The target was a PepSY domain-containing protein from Saccharospirillum. Its binding site combined one face of a helix with neighbouring strands and loops, mixing small hydrophobic patches with acidic and basic side chains.

Target sequence: MLRLLGLTLATALYTVMLTAPVSAENHPCTGAGLPLTTEGAVVQAAECLYSGRVVKVERAGSGSNWVYRLRILLEGGRVRSVDFDPASGQPVNPADRP

Starting antibody Fv: VH: EVQLVQSGAEVKKPGSSVKVSCKASGGSKSRTVINWVRQAPGQGLEWMGGIDPLLDKANYAQKFQGRVTITADESTSTAYMELSSLRSEDTAVYFCARDDYSPYEVKSIWGQGTMVTVSS VL: QSVLTQPPSASGTPGLRVTISCSGSSSNLGKYSLNWYQHLPGTAPKLLIHSANVRPSGVPDRFSGSKSGTSASLAISGLQSEDEADYYCAATDYAKNIMVFGGGTKLTVL

Modelled complex:
């Protein structure tokens, strides 16, 4: 029983890797597919992660090296500025994670 | 300062629809979500739904799902709430509301309210 | 849909302190942003508290809010006769853009 399940699991993983060359990941808070492709999806991800309201969205940086800069109103009235990476759906700086 | 101006009072027959407008004037272009809240006589405040133009998406309270449609026209700064299959229990004052944000301030902006009377 | 529970009525004595409770669940108050509104019938509601405990400008400092776990409270100190009104807690799930009001509390000043 366990040996048959082990074989089927290995075969299934191999088949999935061959038929889906890039593993699709979902955002852990919103469930949206990664990378996030819209400003709206980034805002939703941030509001979910921080349990706060994104009150402003800015573009930080220039050319192809820009990120979303979000200003987030949190419980207790604190406003945080967080640079956000659409590819991971997380803050660029790990120290900014909630 | 942002003001929300709603369309005038309406008297409707059961089974018909009503469409209430909410026009924003003045103010900043901060992030906004426009909510619709009603109060029937002798009842509490009730959220009906809201629209986030950033997401191009409206969300509705389950009670109103299928009867309410909320839209926004960014070119005229106007939101709309349409309630169909009206019945006497839909007699209420209908408000639109939004929050305006600045770096250190939240202002909650409410329309003046629109009385909708449903009478047979 | 989430439910926020408030006592239907409360009373307080002028000059003293009154509190109005708001109870929810881990799926709403544990996750959602909490506001308090004052409502006089025939007018639009007025925001008293946002973000659980923050007064917008123009709201007297005798109004305060708190939230802990699945419970929240509005406190009014130095109670005045003009504080007689309906009070609502409201919670917003920002990620889903859904909102819910409590049933409201009619405050009488005795």
């Amino acid at each position: 029983m366990l040996r048959l399940l082990g074989l089927t699991l290995a075969t299934a993983l191999y088949t999935v890797m061959l038929t889906a060359p890039v593993s699709a990941e979902n955002h852990p808070c919103t469930g949206a597919g990664l990378p996030l492709t819209t400003e709206g999806a980034v805002v939703q991800a941030a509001e979910c992660l921080y349990s706060g309201r994104v009150v402003k969205v800015e573009r930080a940086g220039s050319g192809s090296n820009w990120v979303y800069r979000l200003r987030i109103l949190l419980e207790g009235g604190r406003v945080r500025s967080v640079d956000f990476d659409p590819a991971s759906g997380q803050p660029v700086n790990p120290a900014d994670r909630p | 300062e942002v003001q929300l101006v709603q369309s005038g009072a309406e008297v409707k027959k059961p089974g018909s629809s009503v469409k209430v407008s909410c026009k924003a004037s003045g103010g900043s272009k901060s992030r906004t979500v426009i909510n619709w809240v009603r109060q029937a006589p002798g009842q509490g405040l009730e959220w009906m739904g809201g629209i986030d133009p950033l997401l191009d998406k409206a969300n509705y309270a389950q009670k109103f799902q299928g009867r309410v449609t909320i839209t926004a026209d960014e070119s005229t700064s106007t939101a709309y709430m349409e309630l169909s299959s009206l019945r006497s229990e839909d007699t209420a004052v209908y408000f639109c509301a939004r929050d305006d944000y600045s770096p250190y301030e939240v202002k909650s902006i409410w329309g003046q309210g629109t009385m909708v009377t449903v009478s047979s | 849909q989430s439910v926020l529970t408030q006592p239907p009525s409360a009373s307080g004595t002028p000059g003293l302190r009154v509190t109005i409770s708001c109870s929810g669940s881990s799926s709403n108050l544990g996750k959602y942003s909490l506001n308090w509104y004052q409502h006089l019938p025939g007018t639009a509601p007025k925001l008293l508290i946002h973000s659980a405990n923050v007064r917008p400008s123009g709201v007297p400092d005798r109004f305060s809010g708190s939230k802990s776990g699945t419970s929240a409270s509005l406190a009014i100190s130095g109670l005045q006769s003009e504080d007689e009104a309906d009070y609502y807690c409201a919670a917003t799930d920002y990620a889903k853009n859904i909102m819910v009001f409590g049933g409201g509390t009619k405050l009488t000043v005795l």

Residues are numbered sequentially along each chain, and antibody residues are labelled heavy or light. All structures and binding outcomes described here came from computation rather than measurement. Each trial was compared with the template, the best design up to that point.

In the starting model, heavy Arg31, Leu54 and Leu55 met the target helix spanning Glu39 to Cys48, while heavy Tyr101 lay on the adjoining strands. The light chain reached target Arg53 through CDR-L3 and the loop carrying target Glu75 and Gly76 through CDR-L2 and framework Lys67.

## Trial 1

Heavy R31Q was combined with light Y94F. Heavy Arg31 had formed a salt bridge with target Glu47 and rested on Val55, close to the like-charged Arg53. Light Tyr94 had contacted target Glu47, Gly52 and Arg53. Predicted affinity decreased sharply, and no reliable binding pose emerged. Loss of the salt bridge was a plausible cause, although removal of the tyrosine hydroxyl could also have mattered.

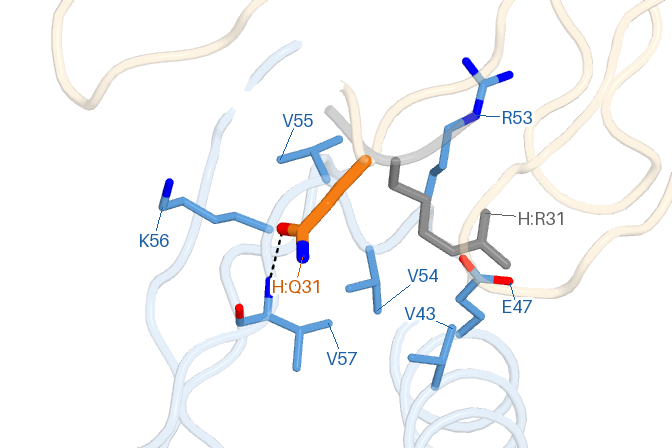
Heavy R31Q near target Glu47, Arg53 and Val55, with the old side chain gray, the new one orange and target residues blue. These views use one predicted model apiece and draw its polar contacts as dashes; only those that persist from model to model count as bonds in the text.

## Trial 2

Heavy Y101Q replaced a CDR-H3 ring that had lain against target Arg53, Val55 and Leu73. The variant ranked better and became the template. Heavy Gln101 kept only the Arg53 contact, but heavy Pro103 now met target Val55, heavy Leu55 reached Val43, and heavy Arg31 hydrogen-bonded to the target Val54 backbone. Contacts with target Gly40, Cys48 and Glu75 thinned. The slimmer, polar side chain may have let neighbouring residues settle more favorably onto the strands.

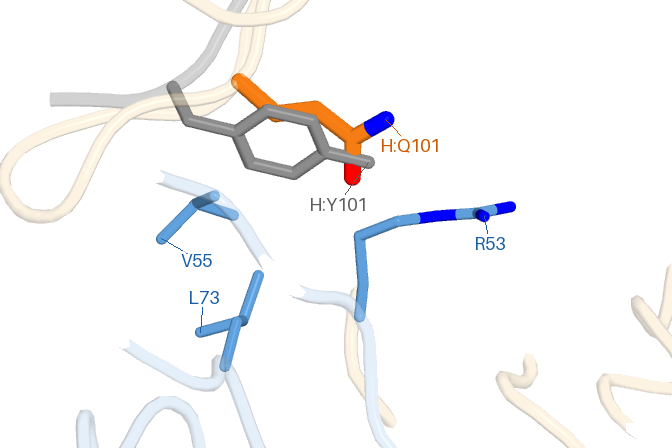
Heavy Y101Q with target Arg53, Val55 and Leu73.

## Trial 3

Heavy L54E put an acid in place of the CDR-H2 leucine that had touched target Glu39 and Val43. This was expected to reduce affinity greatly, and the complex could not be modelled with confidence. A carboxylate would probably be repelled by Glu39 and make a poor partner for the nonpolar Val43.

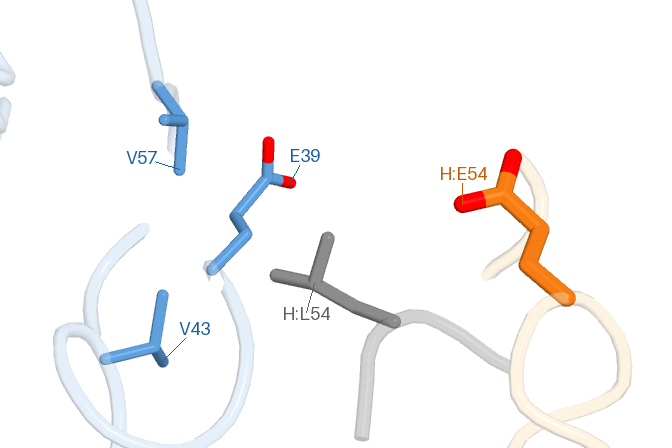
Heavy L54E, overlaid on the template pose, with target Glu39, Val43 and Val57.

## Trial 4

Heavy Q101E and S102L altered adjacent CDR-H3 positions. Heavy Gln101 had leaned on target Arg53, whereas heavy Ser102 had only grazed Val55. By the score, the pair was far inferior and gave no dependable pose. An acid near arginine and a leucine near valine looked complementary, but the charge may have been costly to bury, or the leucine too bulky.

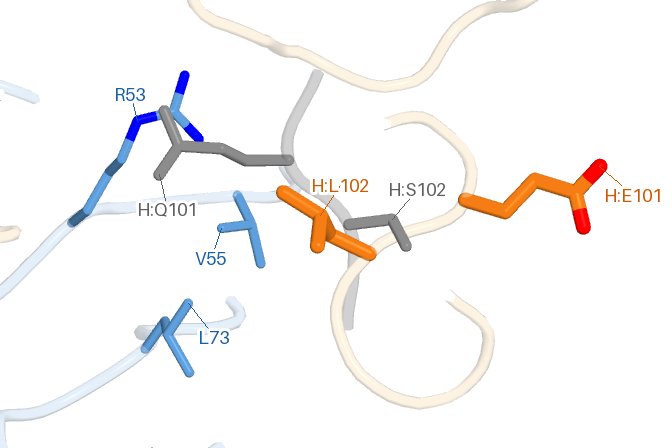
Heavy Q101E and S102L with target Arg53, Val55 and Leu73.

## Trial 5

Heavy P103E was paired with light A52G. The proline had contacted target Val55, Lys56 and Arg71, and the alanine had sat against target Glu75. Predicted affinity increased, and both mutations entered the template.

Heavy Glu103 formed a salt bridge with target Arg71. Light Gly52 and Leu34 made backbone hydrogen bonds to target Glu75, light Ser33 added a further hydrogen bond, and light Ser51 regained contact with it. Light Val54 drew back from target Gly76. The acid probably suited the basic strand surface, while removing the alanine methyl may have let Glu75 approach the light-chain backbone. Their separate contributions were not resolved.

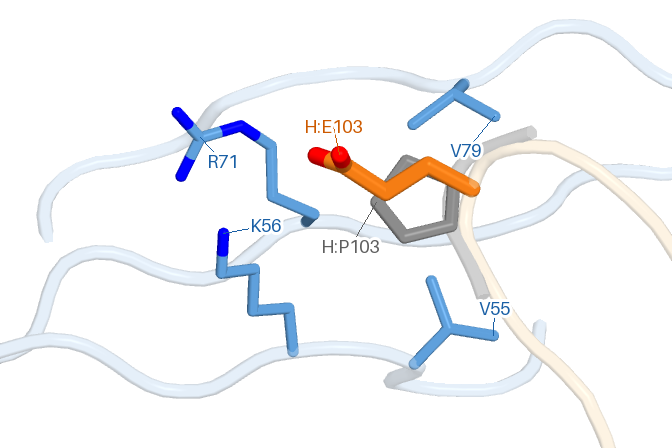
Heavy P103E with target Val55, Lys56, Arg71 and Val79.

## Trial 6

Heavy Q101D accompanied light S51R and V54N. Heavy Gln101 had contacted target Arg53. Light Ser51 had touched target Glu75 and shared a backbone hydrogen bond with Gly76, and light Val54 had brushed Gly76 and Gly77. The variant ranked far worse, with no credible pose. Arginine may have crowded the close backbone pairing, or aspartate may have suited heavy position 101 poorly.

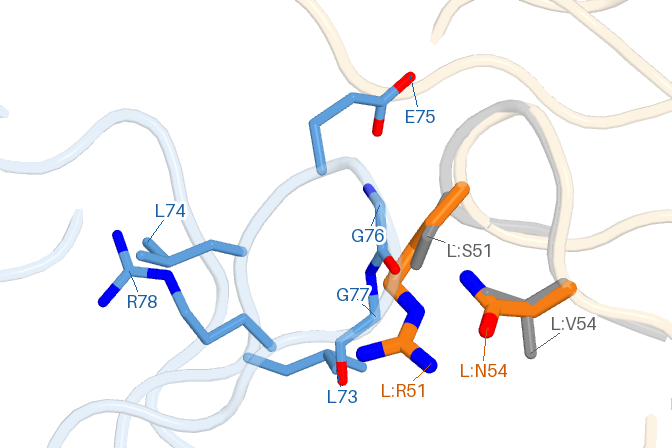
Light S51R and V54N, overlaid on the template pose, with target Glu75, Gly76 and Gly77.

## Trial 7

Heavy L54F and S102T enlarged a leucine resting on target Val43 and a serine at the edge of Val55. A large decrease in predicted affinity followed. Heavy Phe54 found no stable contact, and heavy Thr102 remained marginal. Heavy Leu55 lost target Val43, and a salt bridge present in the template between heavy Asp52 and target Arg53 disappeared. The ring may have displaced CDR-H2 in this background.

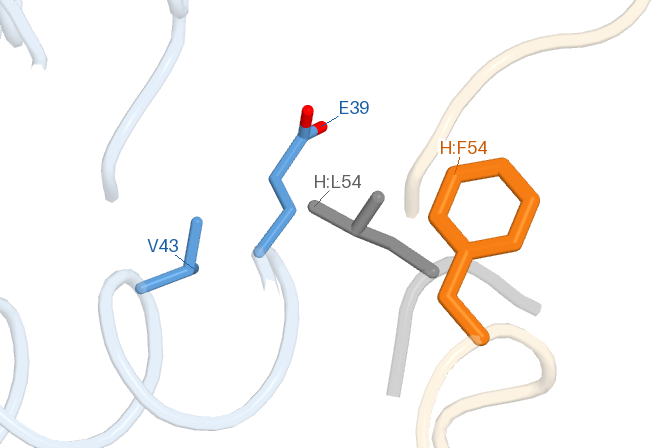
Heavy L54F with target Glu39 and Val43.

## Trial 8

Heavy Q101K was made with light S51R and Y94N. Heavy Gln101 had met target Arg53, light Ser51 had held target Glu75 and Gly76, and light Tyr94 had covered target Glu47, Ser51, Gly52 and Arg53. The combination was far inferior by the score, and its placement was uncertain. Repulsion between lysine and Arg53, crowding by the new arginine and loss of the aromatic surface were all possible causes.

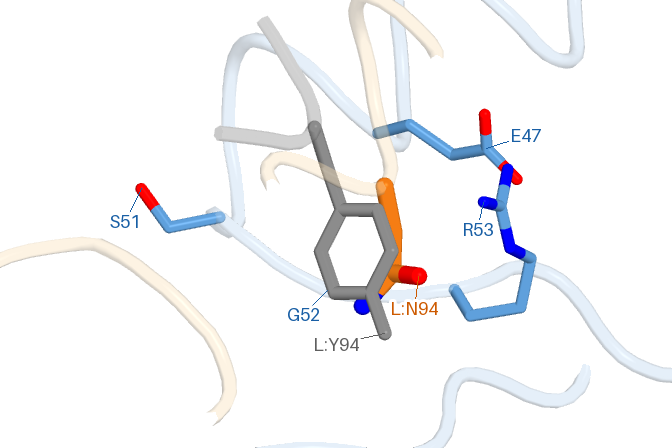
Light Y94N, overlaid on the template pose, with target Glu47, Ser51, Gly52 and Arg53.

## Trial 9

Heavy I34V shortened a CDR-H1 residue with no persistent target contact, and heavy L54F replaced the leucine on target Val43. Together they were expected to reduce affinity markedly. No trustworthy pose was obtained, suggesting that trimming heavy position 34 was not enough to accommodate the ring.

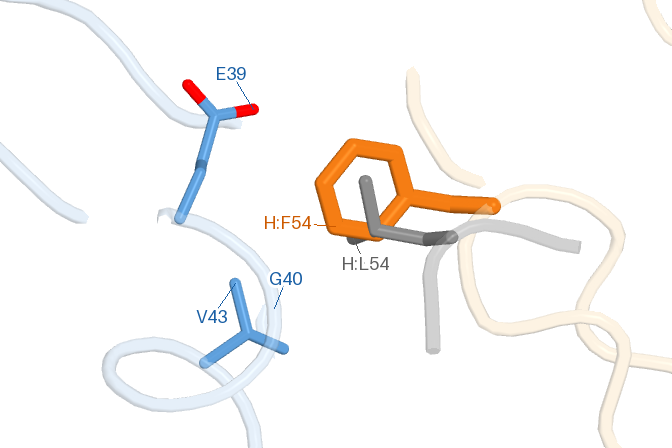
Heavy L54F with target Glu39, Gly40 and Val43.

## Trial 10

Heavy L54F was tested alone, exchanging the leucine against target Val43 for an aromatic side chain. It ranked far worse and produced no reliable complex. This mutation was therefore sufficient to harm the template, perhaps because the existing loop could not present a larger, rigid group to the helix.

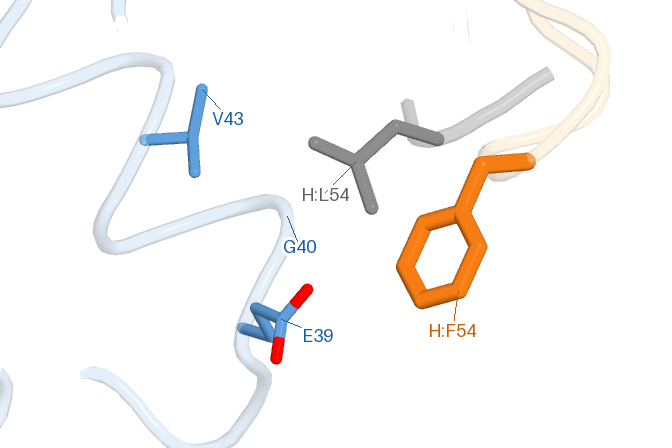
Heavy L54F, overlaid on the template pose, with target Glu39, Gly40 and Val43.

## Trial 11

Heavy L54Y substituted tyrosine for the same leucine beside target Val43. Predicted affinity decreased steeply, without a well-defined pose. The hydroxyl offered no rescue, consistent with a poor fit for aromatic rings in this version of CDR-H2.

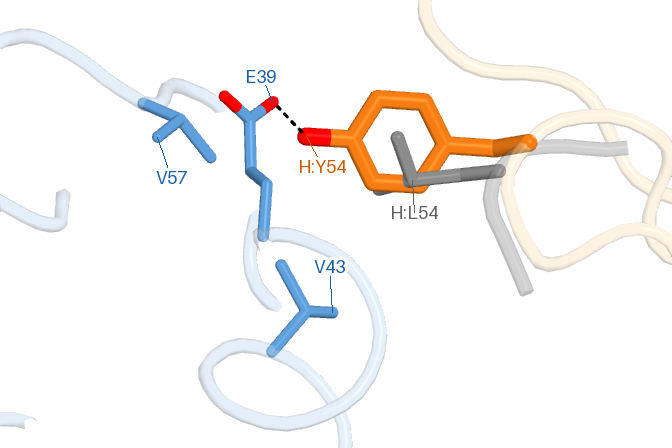
Heavy L54Y with target Glu39, Val43 and Val57.

## Trial 12

Heavy R31K was combined with light G52I. The arginine had formed a salt bridge with target Glu47, lain against Arg53 and hydrogen-bonded to the target Val54 backbone. The glycine backbone had bonded to target Glu75. The design was far inferior by the score and could not be placed confidently. Lysine kept the charge but may have lacked the guanidinium group's ability to engage separate partners, while isoleucine may have obstructed Glu75.

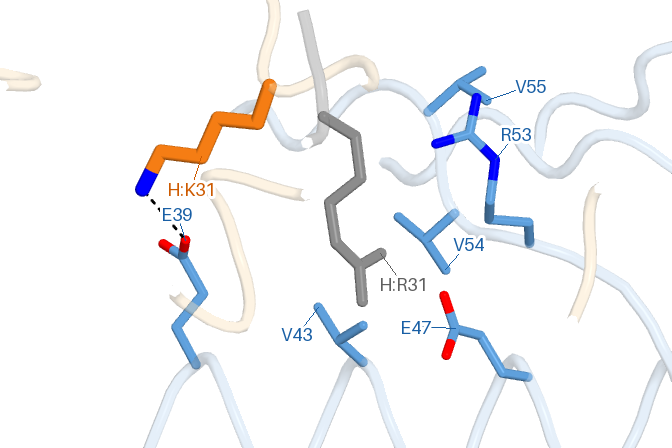
Heavy R31K with target Glu47, Arg53, Val54 and Val55.

## Trial 13

Heavy L54F and S102T were joined by light N53S. Heavy Leu54 had rested on target Val43, while heavy Ser102 and light Asn53 had only skimmed target Val55 and Gly76, respectively. This set ranked much worse. Heavy Phe54 barely reached target Gly40, and the other mutated residues stayed peripheral. Heavy Arg31 left target Glu47 and Arg53 for a salt bridge with Glu39, suggesting that the heavy chain had shifted along the helix.

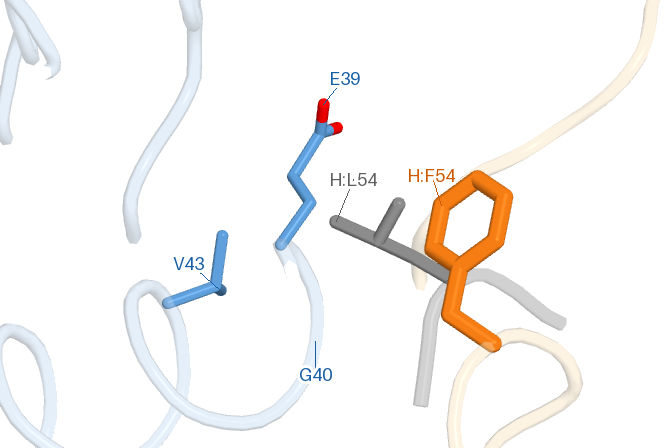
Heavy L54F with target Glu39, Gly40 and Val43.

## Trial 14

Heavy L54F, at the contact with target Val43, was paired with light M99S, at a CDR-L3 position lacking any steady target contact. The expected effect was a large reduction in affinity. Heavy Phe54 lay on target Gly40 instead of Val43, and light Ser99 remained uninvolved. Heavy Leu55 also left Val43, and light Ser51 and Lys67 lost their packing against target Glu75. The ring appeared to disturb the fit across both chains, although M99S could have contributed.

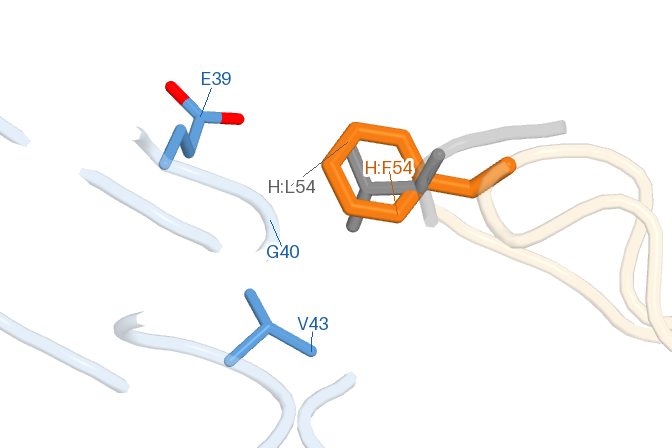
Heavy L54F with target Glu39, Gly40 and Val43.

## Trial 15

Heavy I34V, P53L and L54F were introduced together. Of the original residues, only heavy Leu54 had consistently touched the target, at Val43. The variant was superior by the score, and all three mutations passed into the template.

Heavy Phe54 packed against target Glu39 and Val43, while heavy Leu55 gave up its Val43 contact. Heavy Gln101 and light Asn97 gained hydrogen bonds to target Arg53. Heavy Val34 and Leu53 made no lasting target contact, yet P53L was the only difference from the much poorer design of trial 9. Removing the proline's backbone constraint may have allowed CDR-H2 to seat the adjacent ring. Whether I34V was needed remained unknown.

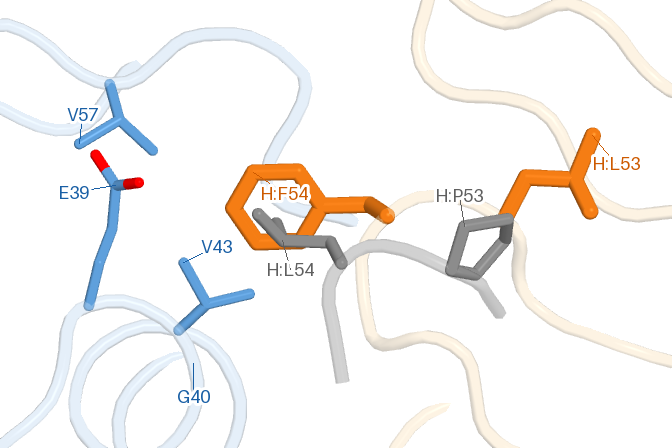
Heavy P53L and L54F with target Glu39, Gly40, Val43 and Val57.

## Trial 16

Heavy S102I and light S51H each replaced a serine with a larger residue. Heavy Ser102 had lightly touched target Val55, and light Ser51 had contacted Glu75 and paired with the Gly76 backbone. Predicted affinity decreased substantially, leaving no convincing pose. Either site may have lacked room, in keeping with earlier enlargements at both, though neither position was ever mutated alone.

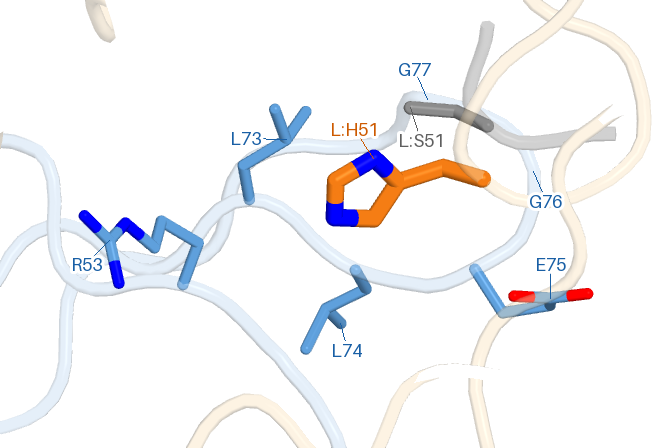
Light S51H with target Leu74, Glu75, Gly76 and Gly77.

## Trial 17

Heavy R31S and E103S removed opposite charges. Heavy Arg31 had engaged target Glu47, Arg53 and the Val54 backbone. In this template, heavy Glu103 had formed salt bridges with target Lys56 and Arg71 and touched Val79. The double mutant ranked far worse and lacked a reliable pose. Short, neutral serines presumably could not replace the charge pairing at these sites.

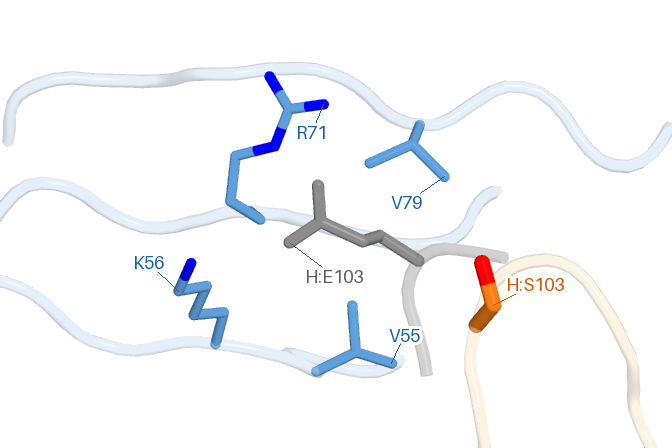
Heavy E103S, overlaid on the template pose, with target Val55, Lys56, Arg71 and Val79.

## Trial 18

Heavy E103N was combined with light G52K and Y94I. Heavy Glu103 had paired with target Lys56 and Arg71 and contacted Val79. Light Gly52 had bonded through its backbone to target Glu75, and light Tyr94 had covered target Gly52 and Arg53. These mutations were expected to reduce affinity severely, and no confident pose resulted. Any attraction between the new lysine and Glu75 was apparently outweighed by crowding, lost salt bridges or the missing ring.

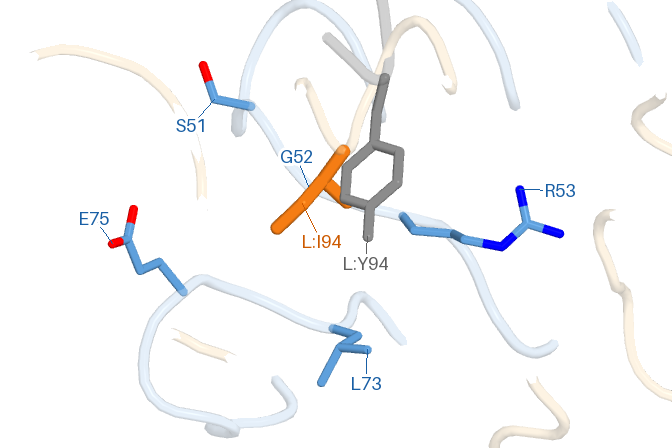
Light Y94I with target Ser51, Gly52 and Arg53.

## Final design and target preferences

The best design was that of trial 15, carrying heavy I34V, P53L, L54F, Y101Q and P103E with light A52G. It ranked far better than the start, and its interface was predicted with confidence.

Final antibody Fv: VH: EVQLVQSGAEVKKPGSSVKVSCKASGGSKSRTVVNWVRQAPGQGLEWMGGIDLFLDKANYAQKFQGRVTITADESTSTAYMELSSLRSEDTAVYFCARDDQSEYEVKSIWGQGTMVTVSS VL: QSVLTQPPSASGTPGLRVTISCSGSSSNLGKYSLNWYQHLPGTAPKLLIHSGNVRPSGVPDRFSGSKSGTSASLAISGLQSEDEADYYCAATDYAKNIMVFGGGTKLTVL

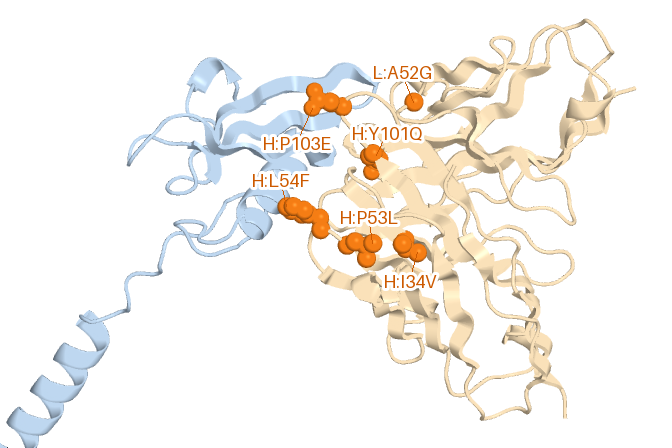
The final complex, with the target pale blue, the antibody pale orange and side chains differing from the start as orange spheres.

On the target helix, the predictions favored hydrophobic residues at heavy positions 54 and 55, covering Glu39, Gly40, Val43 and Gln44. Phenylalanine at heavy 54 was favored only when heavy Pro53 had also become leucine. Along the strands, they favored complementary charge, with heavy Arg31 facing target Glu47 and heavy Glu103 facing Lys56 and Arg71. Target Arg53 was best surrounded by heavy Asp52, a neutral glutamine at heavy 101, and light Asn97 and Tyr94. At the target loop, the preference was for small residues, light Ser51 and Gly52, permitting backbone hydrogen bonds to Gly76 and Glu75, with light Ser33, Leu34 and Lys67 also holding Glu75.

The predictions disfavored an acid at heavy 54, or an aromatic ring there while heavy Pro53 remained. They also disfavored variants that placed a charge at heavy 101, enlarged heavy 102 or light 51 and 52, or replaced heavy Arg31, heavy Glu103 or light Tyr94, although these changes were tested only in combinations and their individual costs remained uncertain.